# Recognizing a bacterial GIY-YIG domain-containing protein with an antibody Fv

This site on a bacterial GIY-YIG domain-containing protein mixes exposed strand backbone, nonpolar side chains and charges of both signs. An antibody must cover the nonpolar surface while compensating the polar groups for the water they lose.

Target sequence: MYYLYILKSGEDNRLYIGQTKDVEKRLLRHNLGMVKATRNRRPFELIFCKEYVTRKDAVKIERYLKSLKGGVQFNEVLKRWGVAKW

Starting Fv: VH: QVQLQESGPGLVKPSETLSLTCTVSGGSYSINHYYWSWIRQHPGKGLEWIGYIFRSKLKLYNPSLKSRVTISVDTSKNQFSLKLSSVTAADTAVYYCAGRLVMPGEDVPERVDVWGQGTTVTVSS VL: DIQMTQSPSSLSASVGDRVTITCRASQSIFSDLNWYQQKPGKAPKLLIYAASYLKSGVPSRFSGSGSGTDFTLTISSLQPEDFATYYCQQDFLPPMAFGQGTKVEIK

Modelled complex:
């Protein structure tokens, strides 16, 4: 099983979106400063998780989200998932 | 493995608040590792998704019920709950609690999806 | 909101028959579709998740197919224990709607 996860940075209130087989371990790695891309944005809170059977399925969803280019449709998906509260 | 049991009053008067608790027992994972849902089924009808909660903070409700629904989790008691305010006879149903594991901490071979046995709630004077 | 339309609402079949149930979403849900079986007085039981993945302990005569908006549950050779109501459910975007159900009855 693969997991799409969304973290919220306590430092800048911006999101980080990733994929992993082990969300708990991956969250711990982010908060221990073991991930270069997020080291300076700690601490992180896990706010969303969604399971997929295969990496291919997870990539398909990630590709879909990227295709929305951070626009109105992207924000609507995050709102429906409860990630972007209004 | 994880087991769920609904509890609460079987009879609720109109205009009052329906309050149900789901007790989580067994399993290897914390209550915070699951999405916890409530689903109901009206007599002779299909299943209706009420809402879910994840980690006490991610709460989402069916828009048709959202002004009347509250879902909460009590990690110290391994319980999560449903409150449905201002009930009418239209809220008479079997209520199910359900859980889905999303943070296994290990590679699991399949989706983990667990349901309680259901509890009947009748709204009547 | 994503509407899930199941077809048929009910069917009558004999033991050994091939049974096909369809589920259509009002917009793409990718492969985020579950199939549940429910017997009278019991909680729903997950048969198939992610459109086509069989839950362990579910007989191999059950199969699921489809992606996007159109999905199918197939029972290749109906058995006496398969007389039940079947529900599809989307879990892509809340509300996580169920189809209205398909009751499979003995002929």
């Amino acid at each position: 099983m693969y997991y799409l996860y969304i973290l919220k940075s306590g430092e800048d209130n911006r999101l980080y979106i990733g994929q992993t087989k082990d969300v708990e371990k991956r969250l711990l790695r982010h908060n221990l400063g073991m991930v270069k891309a997020t080291r300076n944005r700690r601490p992180f809170e896990l706010i969303f998780c969604k399971e997929y059977v295969t990496r291919k399925d997870a990539v398909k969803i990630e590709r879909y989200l990227k295709s929305l280019k951070g626009g109105v449709q992207f924000n609507e998906v995050l709102k429906r998932w409860g990630v972007a509260k209004w | 493995q994880v087991q769920l049991q609904e509890s609460g009053p079987g009879l609720v008067k109109p205009s009052e608040t329906l309050s149900l608790t789901c007790t989580v027992s067994g399993g290897s994972y914390s209550i915070n590792h699951y999405y916890w849902s409530w689903i109901r089924q009206h007599p002779g009808k299909g299943l209706e998704w009420i809402g879910y909660i994840f980690r006490s903070k991610l709460k989402l409700y069916n828009p048709s019920l959202k002004s009347r629904v509250t879902i909460s989790v009590d990690t110290s008691k391994n319980q999560f709950s449903l409150k449905l305010s201002s009930v009418t006879a239209a809220d008479t149903a079997v209520y199910y609690c359900a859980g889905r594991l999303v943070m296994p901490g290990e590679d699991v071979p399949e989706r983990v999806d667990v349901w309680g046995q259901g509890t009947t709630v009748t709204v009547s004077s | 909101d994503i509407q899930m339309t199941q077809s048929p609402s009910s069917l009558s079949a004999s033991v050994g028959d091939r049974v096909t149930i369809t589920c259509r979403a009002s917009q793409s849900i990718f492969s985020d579709l579950n199939w549940y079986q429910q017997k009278p007085g019991k909680a729903p039981k997950l048969l198939i998740y992610a459109a086509s993945y069989l839950k362990s302990g579910v007989p191999s005569r059950f199969s699921g197919s489809g992606s996007g908006t159109d999905f199918t549950l197939t029972i290749s050779s109906l058995q006496p224990e398969d007389f039940a109501t079947y529900y599809c459910q989307q879990d892509f975007l809340p509300p996580m709607a169920f189809g209205q159900g398909t009751k499979v009855e003995i002929k």

All structures and binding effects here are computed rather than measured. Numbering is sequential along each chain; antibody residues carry VH or VL, and unprefixed residues belong to the target. Each candidate is made from, and compared with, the best design so far, called the template.

## VH R55Y and VL Y49R

I'd call VH R55Y with VL Y49R a predicted loser for binding. VH Y55 gives up the arginine's contact with L46, while VL R49 stays against V53 and adds a salt bridge to E51. That glutamate already pairs with VH R100 and VH R111, so another cation may add little.

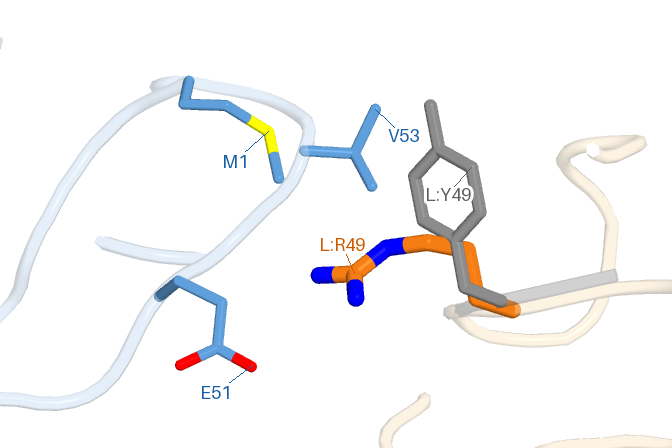
VL Y49R is shown with M1, E51 and V53, with the old side chain gray, the new one orange and target residues blue. Throughout, dashed lines are the polar contacts of just the one model drawn; the text goes by what most predictions agree on, which may be fewer bonds.

## VH F54Y

The VH F54Y variant is predicted to bind about as well as the template. Phenylalanine lies against L46 and C49, whereas tyrosine keeps only C49. The added hydroxyl finds no hydrogen-bond partner on the target, and the mutation is not kept.

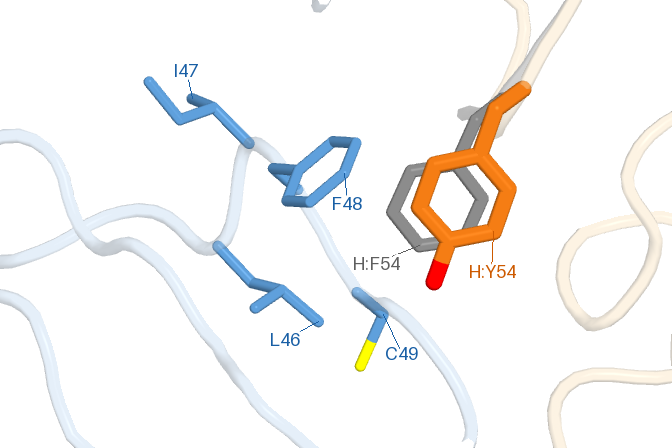
VH F54Y is shown with L46, I47, F48 and C49.

## VH Y35T and VH L58I

With VH Y35T and VH L58I, modelled binding is weaker than the template's. Threonine loses the tyrosine's hydrogen bond to the C49 backbone, while isoleucine keeps the contact with G82 and adds I47. VL D91 also ends up near the like-charged E51. Neither mutation can be blamed alone.

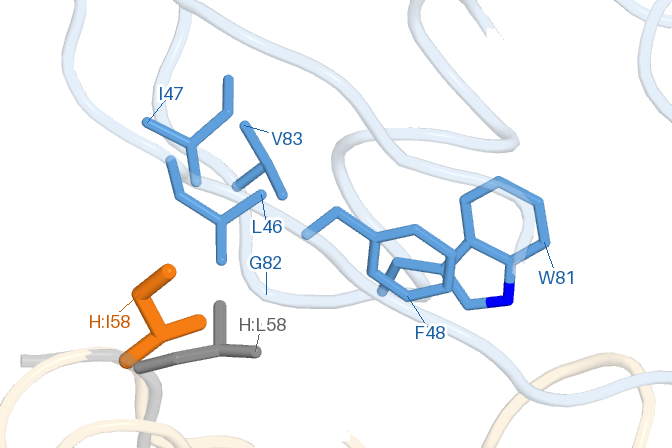
VH L58I is shown with I47, F48, W81 and G82.

## VH L58K, VH R111H and VL F30S

The computed verdict on VH L58K, VH R111H and VL F30S is strongly unfavorable. In the template, VH L58 touches G82, VH R111 pairs with E51, and VL F30 covers K60, I61 and Y64. The candidate cannot be placed reliably on the target, so its new contacts are unknown.

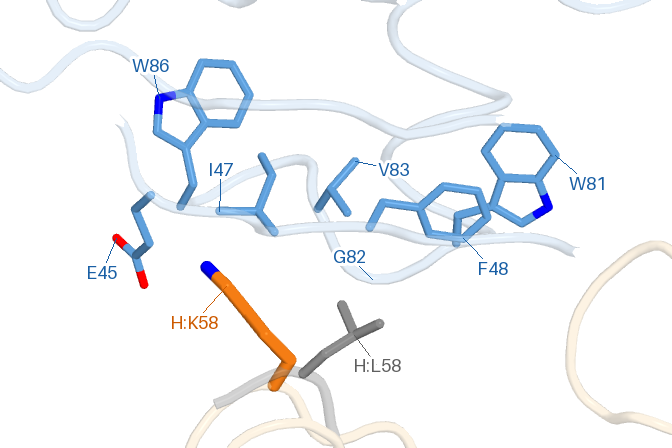
VH L58K is shown with E45, I47, W81 and G82.

## VH R111K

I'd call VH R111K a predicted winner, and it becomes the template. Lysine preserves the salt bridge to E51, despite lying near K50. Elsewhere, VH V108 gains a backbone hydrogen bond to M1, and VL D32 trades its K50 salt bridge for a hydrogen bond to Y52. The benefit may come from these surrounding adjustments.

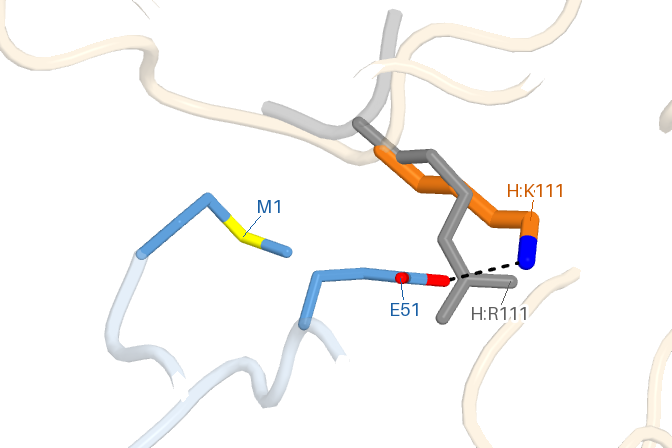
VH R111K is shown with M1 and E51.

## VH Y35S, VH L60F and VL F92N

The variant with VH Y35S, VH L60F and VL F92N is predicted to be a far weaker binder. Serine drops the bond to C49, and VH F60 keeps R80 but loses W81. VL N92 retains a backbone hydrogen bond to W81 without the former ring's packing. Uncovering this tryptophan plausibly contributes.

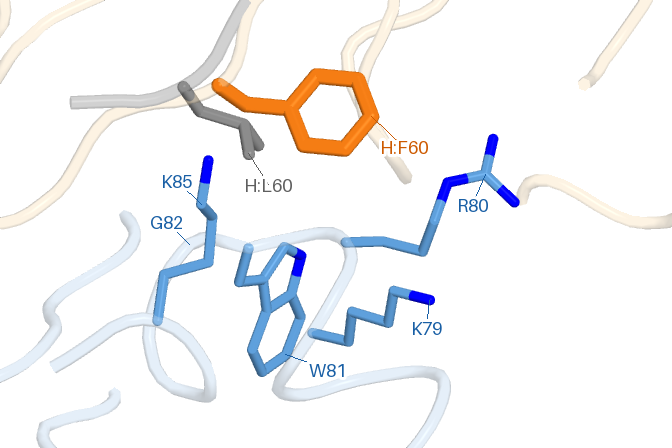
VH L60F is shown with K79, R80, W81 and G82.

## VH P104G, VH P109T and VL L93E

With VH P104G, VH P109T and VL L93E, modelled binding is stronger, and all three enter the template. VL E93 loses the leucine's contact with V77 but still lies along R80 and W81, adding a salt bridge and a hydrogen bond, respectively. Glycine gives up the proline's packing on Y3 and may let CDR-H3 relax, while VH position 109 only grazes M1 either way. Their separate contributions are unresolved.

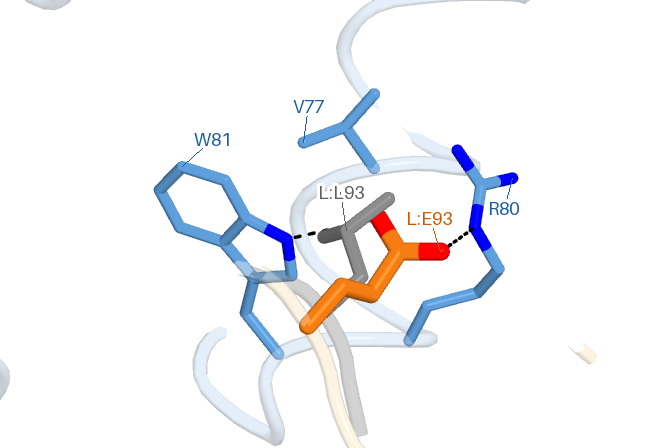
VL L93E is shown with V77, R80 and W81.

## VH V102L and VH G104T

For VH V102L with VH G104T, the prediction is strongly unfavorable. Leucine meets charged E51 where valine met C49, and threonine hydrogen-bonds to Y3 where glycine made only glancing contacts. Despite that bond, the added bulk may fit this loop poorly.

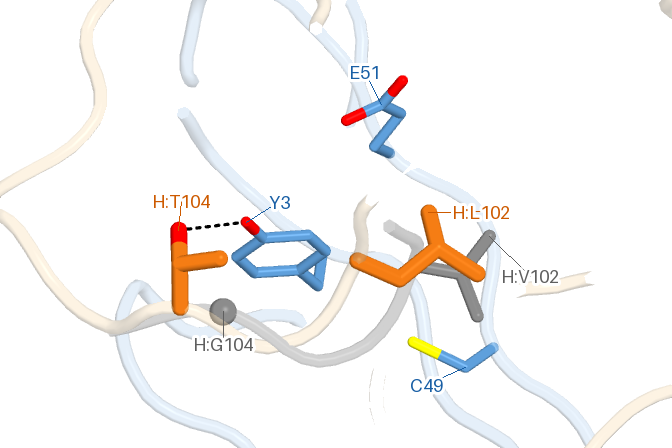
VH V102L and VH G104T are shown with Y3, C49 and E51.

## VH F54W and VH L58N

I'd call VH F54W with VH L58N a winner in predicted binding, and both carry forward. Phenylalanine touches only C49 in the template, whereas the larger indole spans L46, I47, F48 and C49. Asparagine replaces a loosely engaged leucine, bonding to the I47 backbone and resting on G82. The pair appears to satisfy both the nonpolar and the polar parts of the strand.

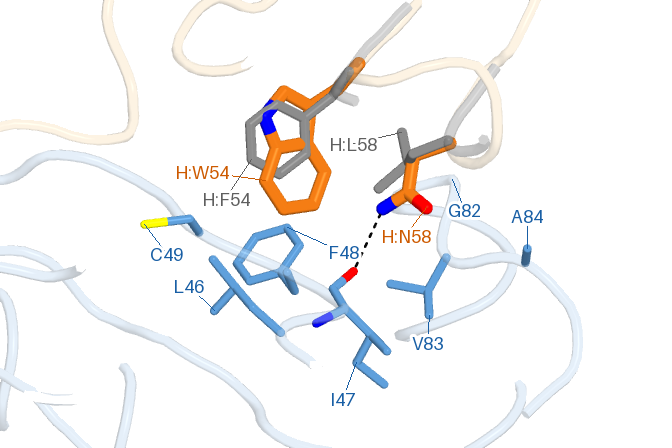
VH F54W and VH L58N are shown with L46, I47, F48, C49 and G82.

## VH K57R, VH E106S and VH K111R

The variant with VH K57R, VH E106S and VH K111R is essentially unchanged in predicted binding, so the template stays. Both arginines preserve their salt bridges, to E45 and E51, and VH R57 also reaches I47 and A84. Serine exchanges packing on K21 for a backbone hydrogen bond. The extra contacts bring no evident net gain.

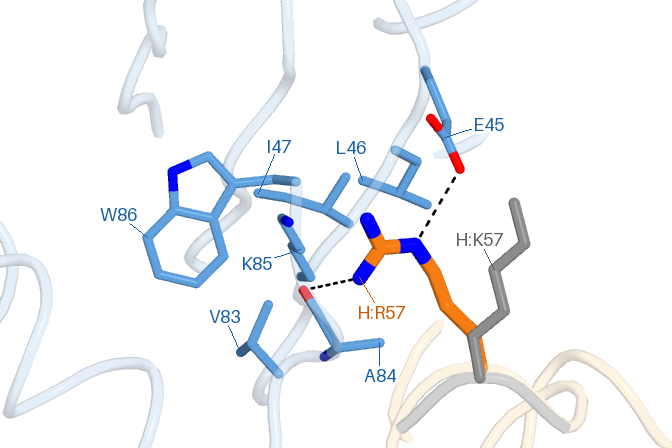
VH K57R is shown with E45, I47 and A84.

## VH L60K and VH G104E

With VH L60K and VH G104E, the Fv is expected to bind far less strongly. Lysine reaches R80 and the K79 backbone but leaves W81, and glutamate loses the backbone bond that glycine now makes to V23. The salt bridge from VH R100 to E51 also disappears. Any of these losses could matter.

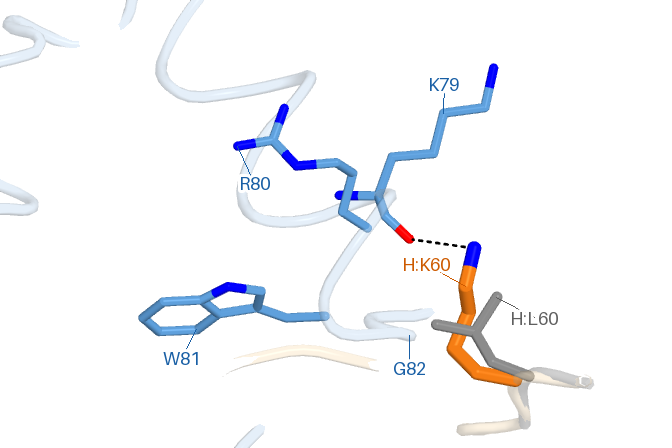
VH L60K is shown with K79, R80, W81 and G82.

## VH Y35Q and VH E106S

The computed call on VH Y35Q with VH E106S is neutral, and neither is kept. Glutamine loses the hydrogen bond to C49, while serine again swaps packing on K21 for a backbone bond. The tyrosine's bond therefore seems dispensable in this template, unless the serine compensates.

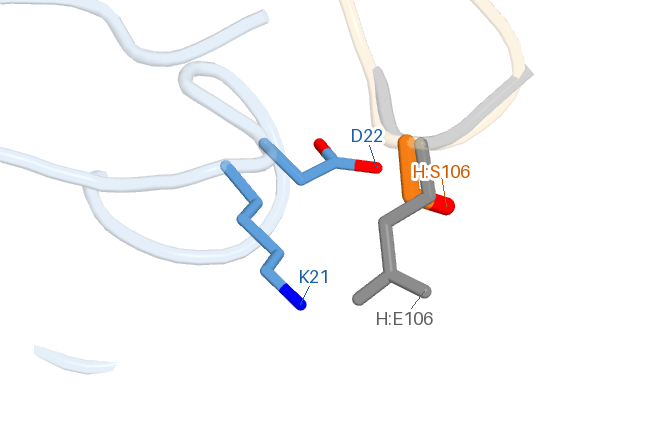
VH E106S is shown with K21 and D22.

## VL D91Y and VL P94Y

I'd call VL D91Y with VL P94Y neutral for predicted binding, leaving the template unchanged. VL Y91 replaces the K50 salt bridge with packing and removes a negative charge near E51. VL Y94 keeps W81 and adds contacts with R80, but VH L60 and VL E93 lose theirs with W81. Gains and losses may cancel.

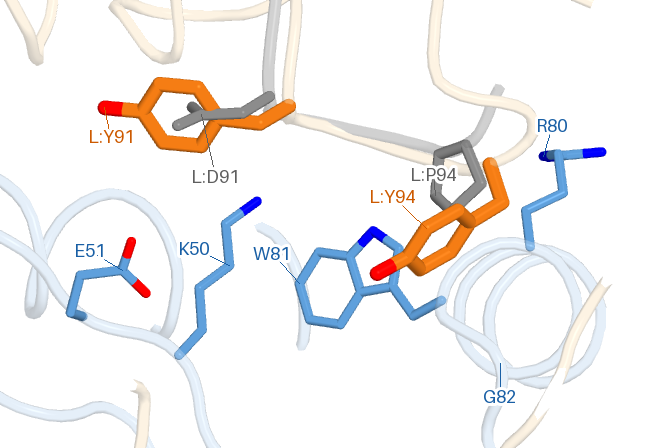
VL D91Y and VL P94Y are shown with K50, E51, R80 and W81.

## VH Y35R, VH N58F and VH G104P

The variant with VH Y35R, VH N58F and VH G104P is a much weaker binder in the model. Arginine keeps the C49 bond but brings positive charge near K50. Phenylalanine packs against I47 and proline against Y3, but they forfeit the hydrogen bonds to I47 and V23. Repulsion and lost backbone recognition are both plausible causes.

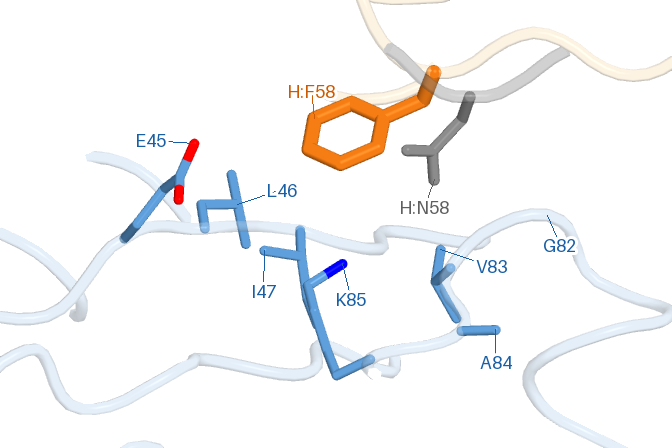
VH N58F is shown with L46, I47 and G82.

## VH L101K

With VH L101K, predicted binding is weaker than the template's. Both leucine and lysine only brush E51, yet neighboring VH R100 loses its salt bridge and packing there. The added charge seems to disturb an existing ion pair without forming its own.

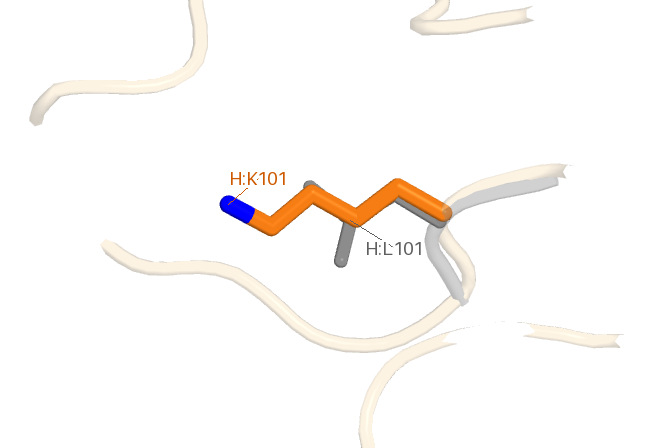
VH L101K is shown with no target residue close enough to draw.

## VH K57R, VH G104K and VH T109V

For VH K57R, VH G104K and VH T109V, the computed effect is strongly unfavorable. Arginine keeps E45 and adds I47 and A84, and valine, like threonine, scarcely meets M1. VH K104 exchanges the V23 backbone bond for one to Y3. Losing glycine is the likeliest cause, since VH K57R is tolerated in an earlier combination.

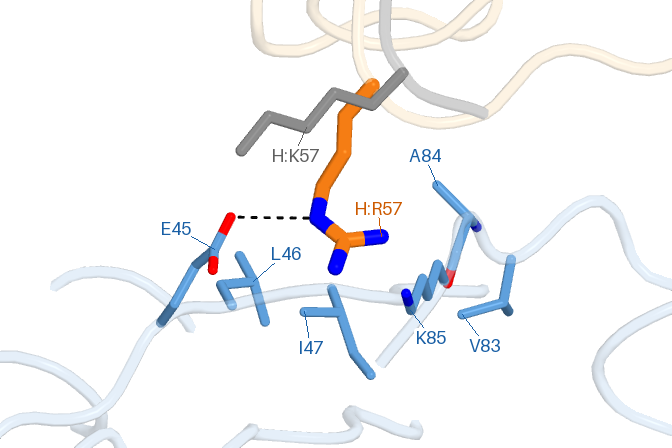
VH K57R is shown with E45, I47 and A84.

## VH R55W, VH L60W and VH R100N

I'd call VH R55W, VH L60W and VH R100N together a predicted loser by a wide margin. Replacing the arginines removes a hydrogen bond to the L46 backbone and a salt bridge to E51. VH W60 bonds to the R80 backbone but loses W81, and VH G104 releases V23. The damage may be spread across several sites.

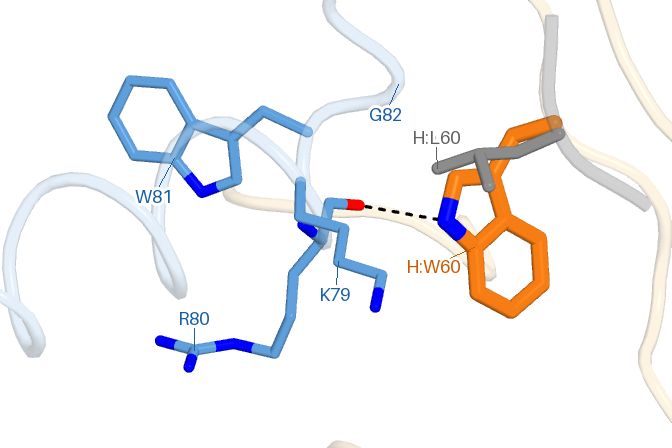
VH L60W is shown with K79, R80, W81 and G82.

## VH G105S

The VH G105S variant is about equal to the template in predicted binding and is not kept. Glycine skims Y3, K21 and D22, whereas serine settles against D22. There appears to be room for a small side chain, but little reward.

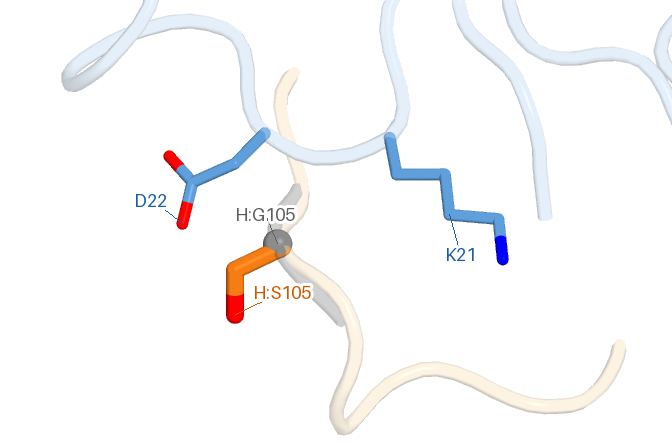
VH G105S is shown with K21 and D22.

## The resulting design

The best design carries VH F54W, VH L58N, VH P104G, VH P109T, VH R111K and VL L93E. It is predicted to bind far better than the starting Fv, and its interface is modelled with confidence.

Final Fv: VH: QVQLQESGPGLVKPSETLSLTCTVSGGSYSINHYYWSWIRQHPGKGLEWIGYIWRSKNKLYNPSLKSRVTISVDTSKNQFSLKLSSVTAADTAVYYCAGRLVMGGEDVTEKVDVWGQGTTVTVSS VL: DIQMTQSPSSLSASVGDRVTITCRASQSIFSDLNWYQQKPGKAPKLLIYAASYLKSGVPSRFSGSGSGTDFTLTISSLQPEDFATYYCQQDFEPPMAFGQGTKVEIK

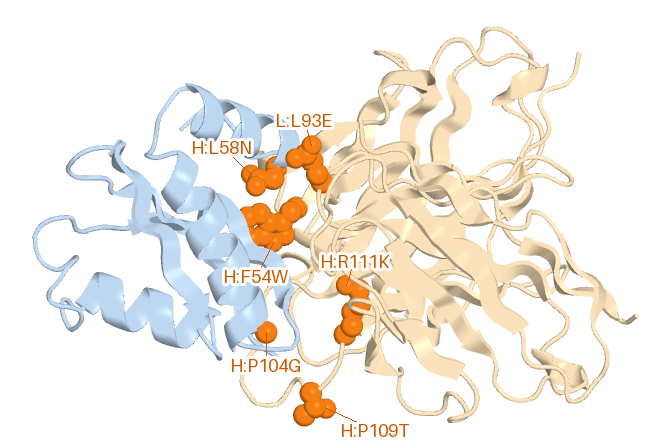
The whole complex shows the target in pale blue and the Fv in pale orange, with side chains that differ from the start as orange spheres.

## What this target wants from a binder

Along the strand from L46 to C49, the predictions favor a broad aromatic at VH 54 together with a small hydrogen-bonding amide at VH 58. The flanking acids take cations: VH K57 for E45, and VH R100 and VH K111 for E51. Around R80 and W81, the favored arrangement combines nonpolar cover from VH L60 and VL F92 with a carboxylate at VL 93. VL F30 extends the packing to I61 and Y64.

The predictions also favor glycine at VH 104, whose backbone bonds to V23. Every candidate that replaces this glycine or VH L60 fares far worse, although none changes either residue alone. They likewise argue against large aromatics at VH 55, again seen only in combinations, and against crowding more positive charge around K50 and E51. An added contact is, by itself, a poor guide to predicted affinity.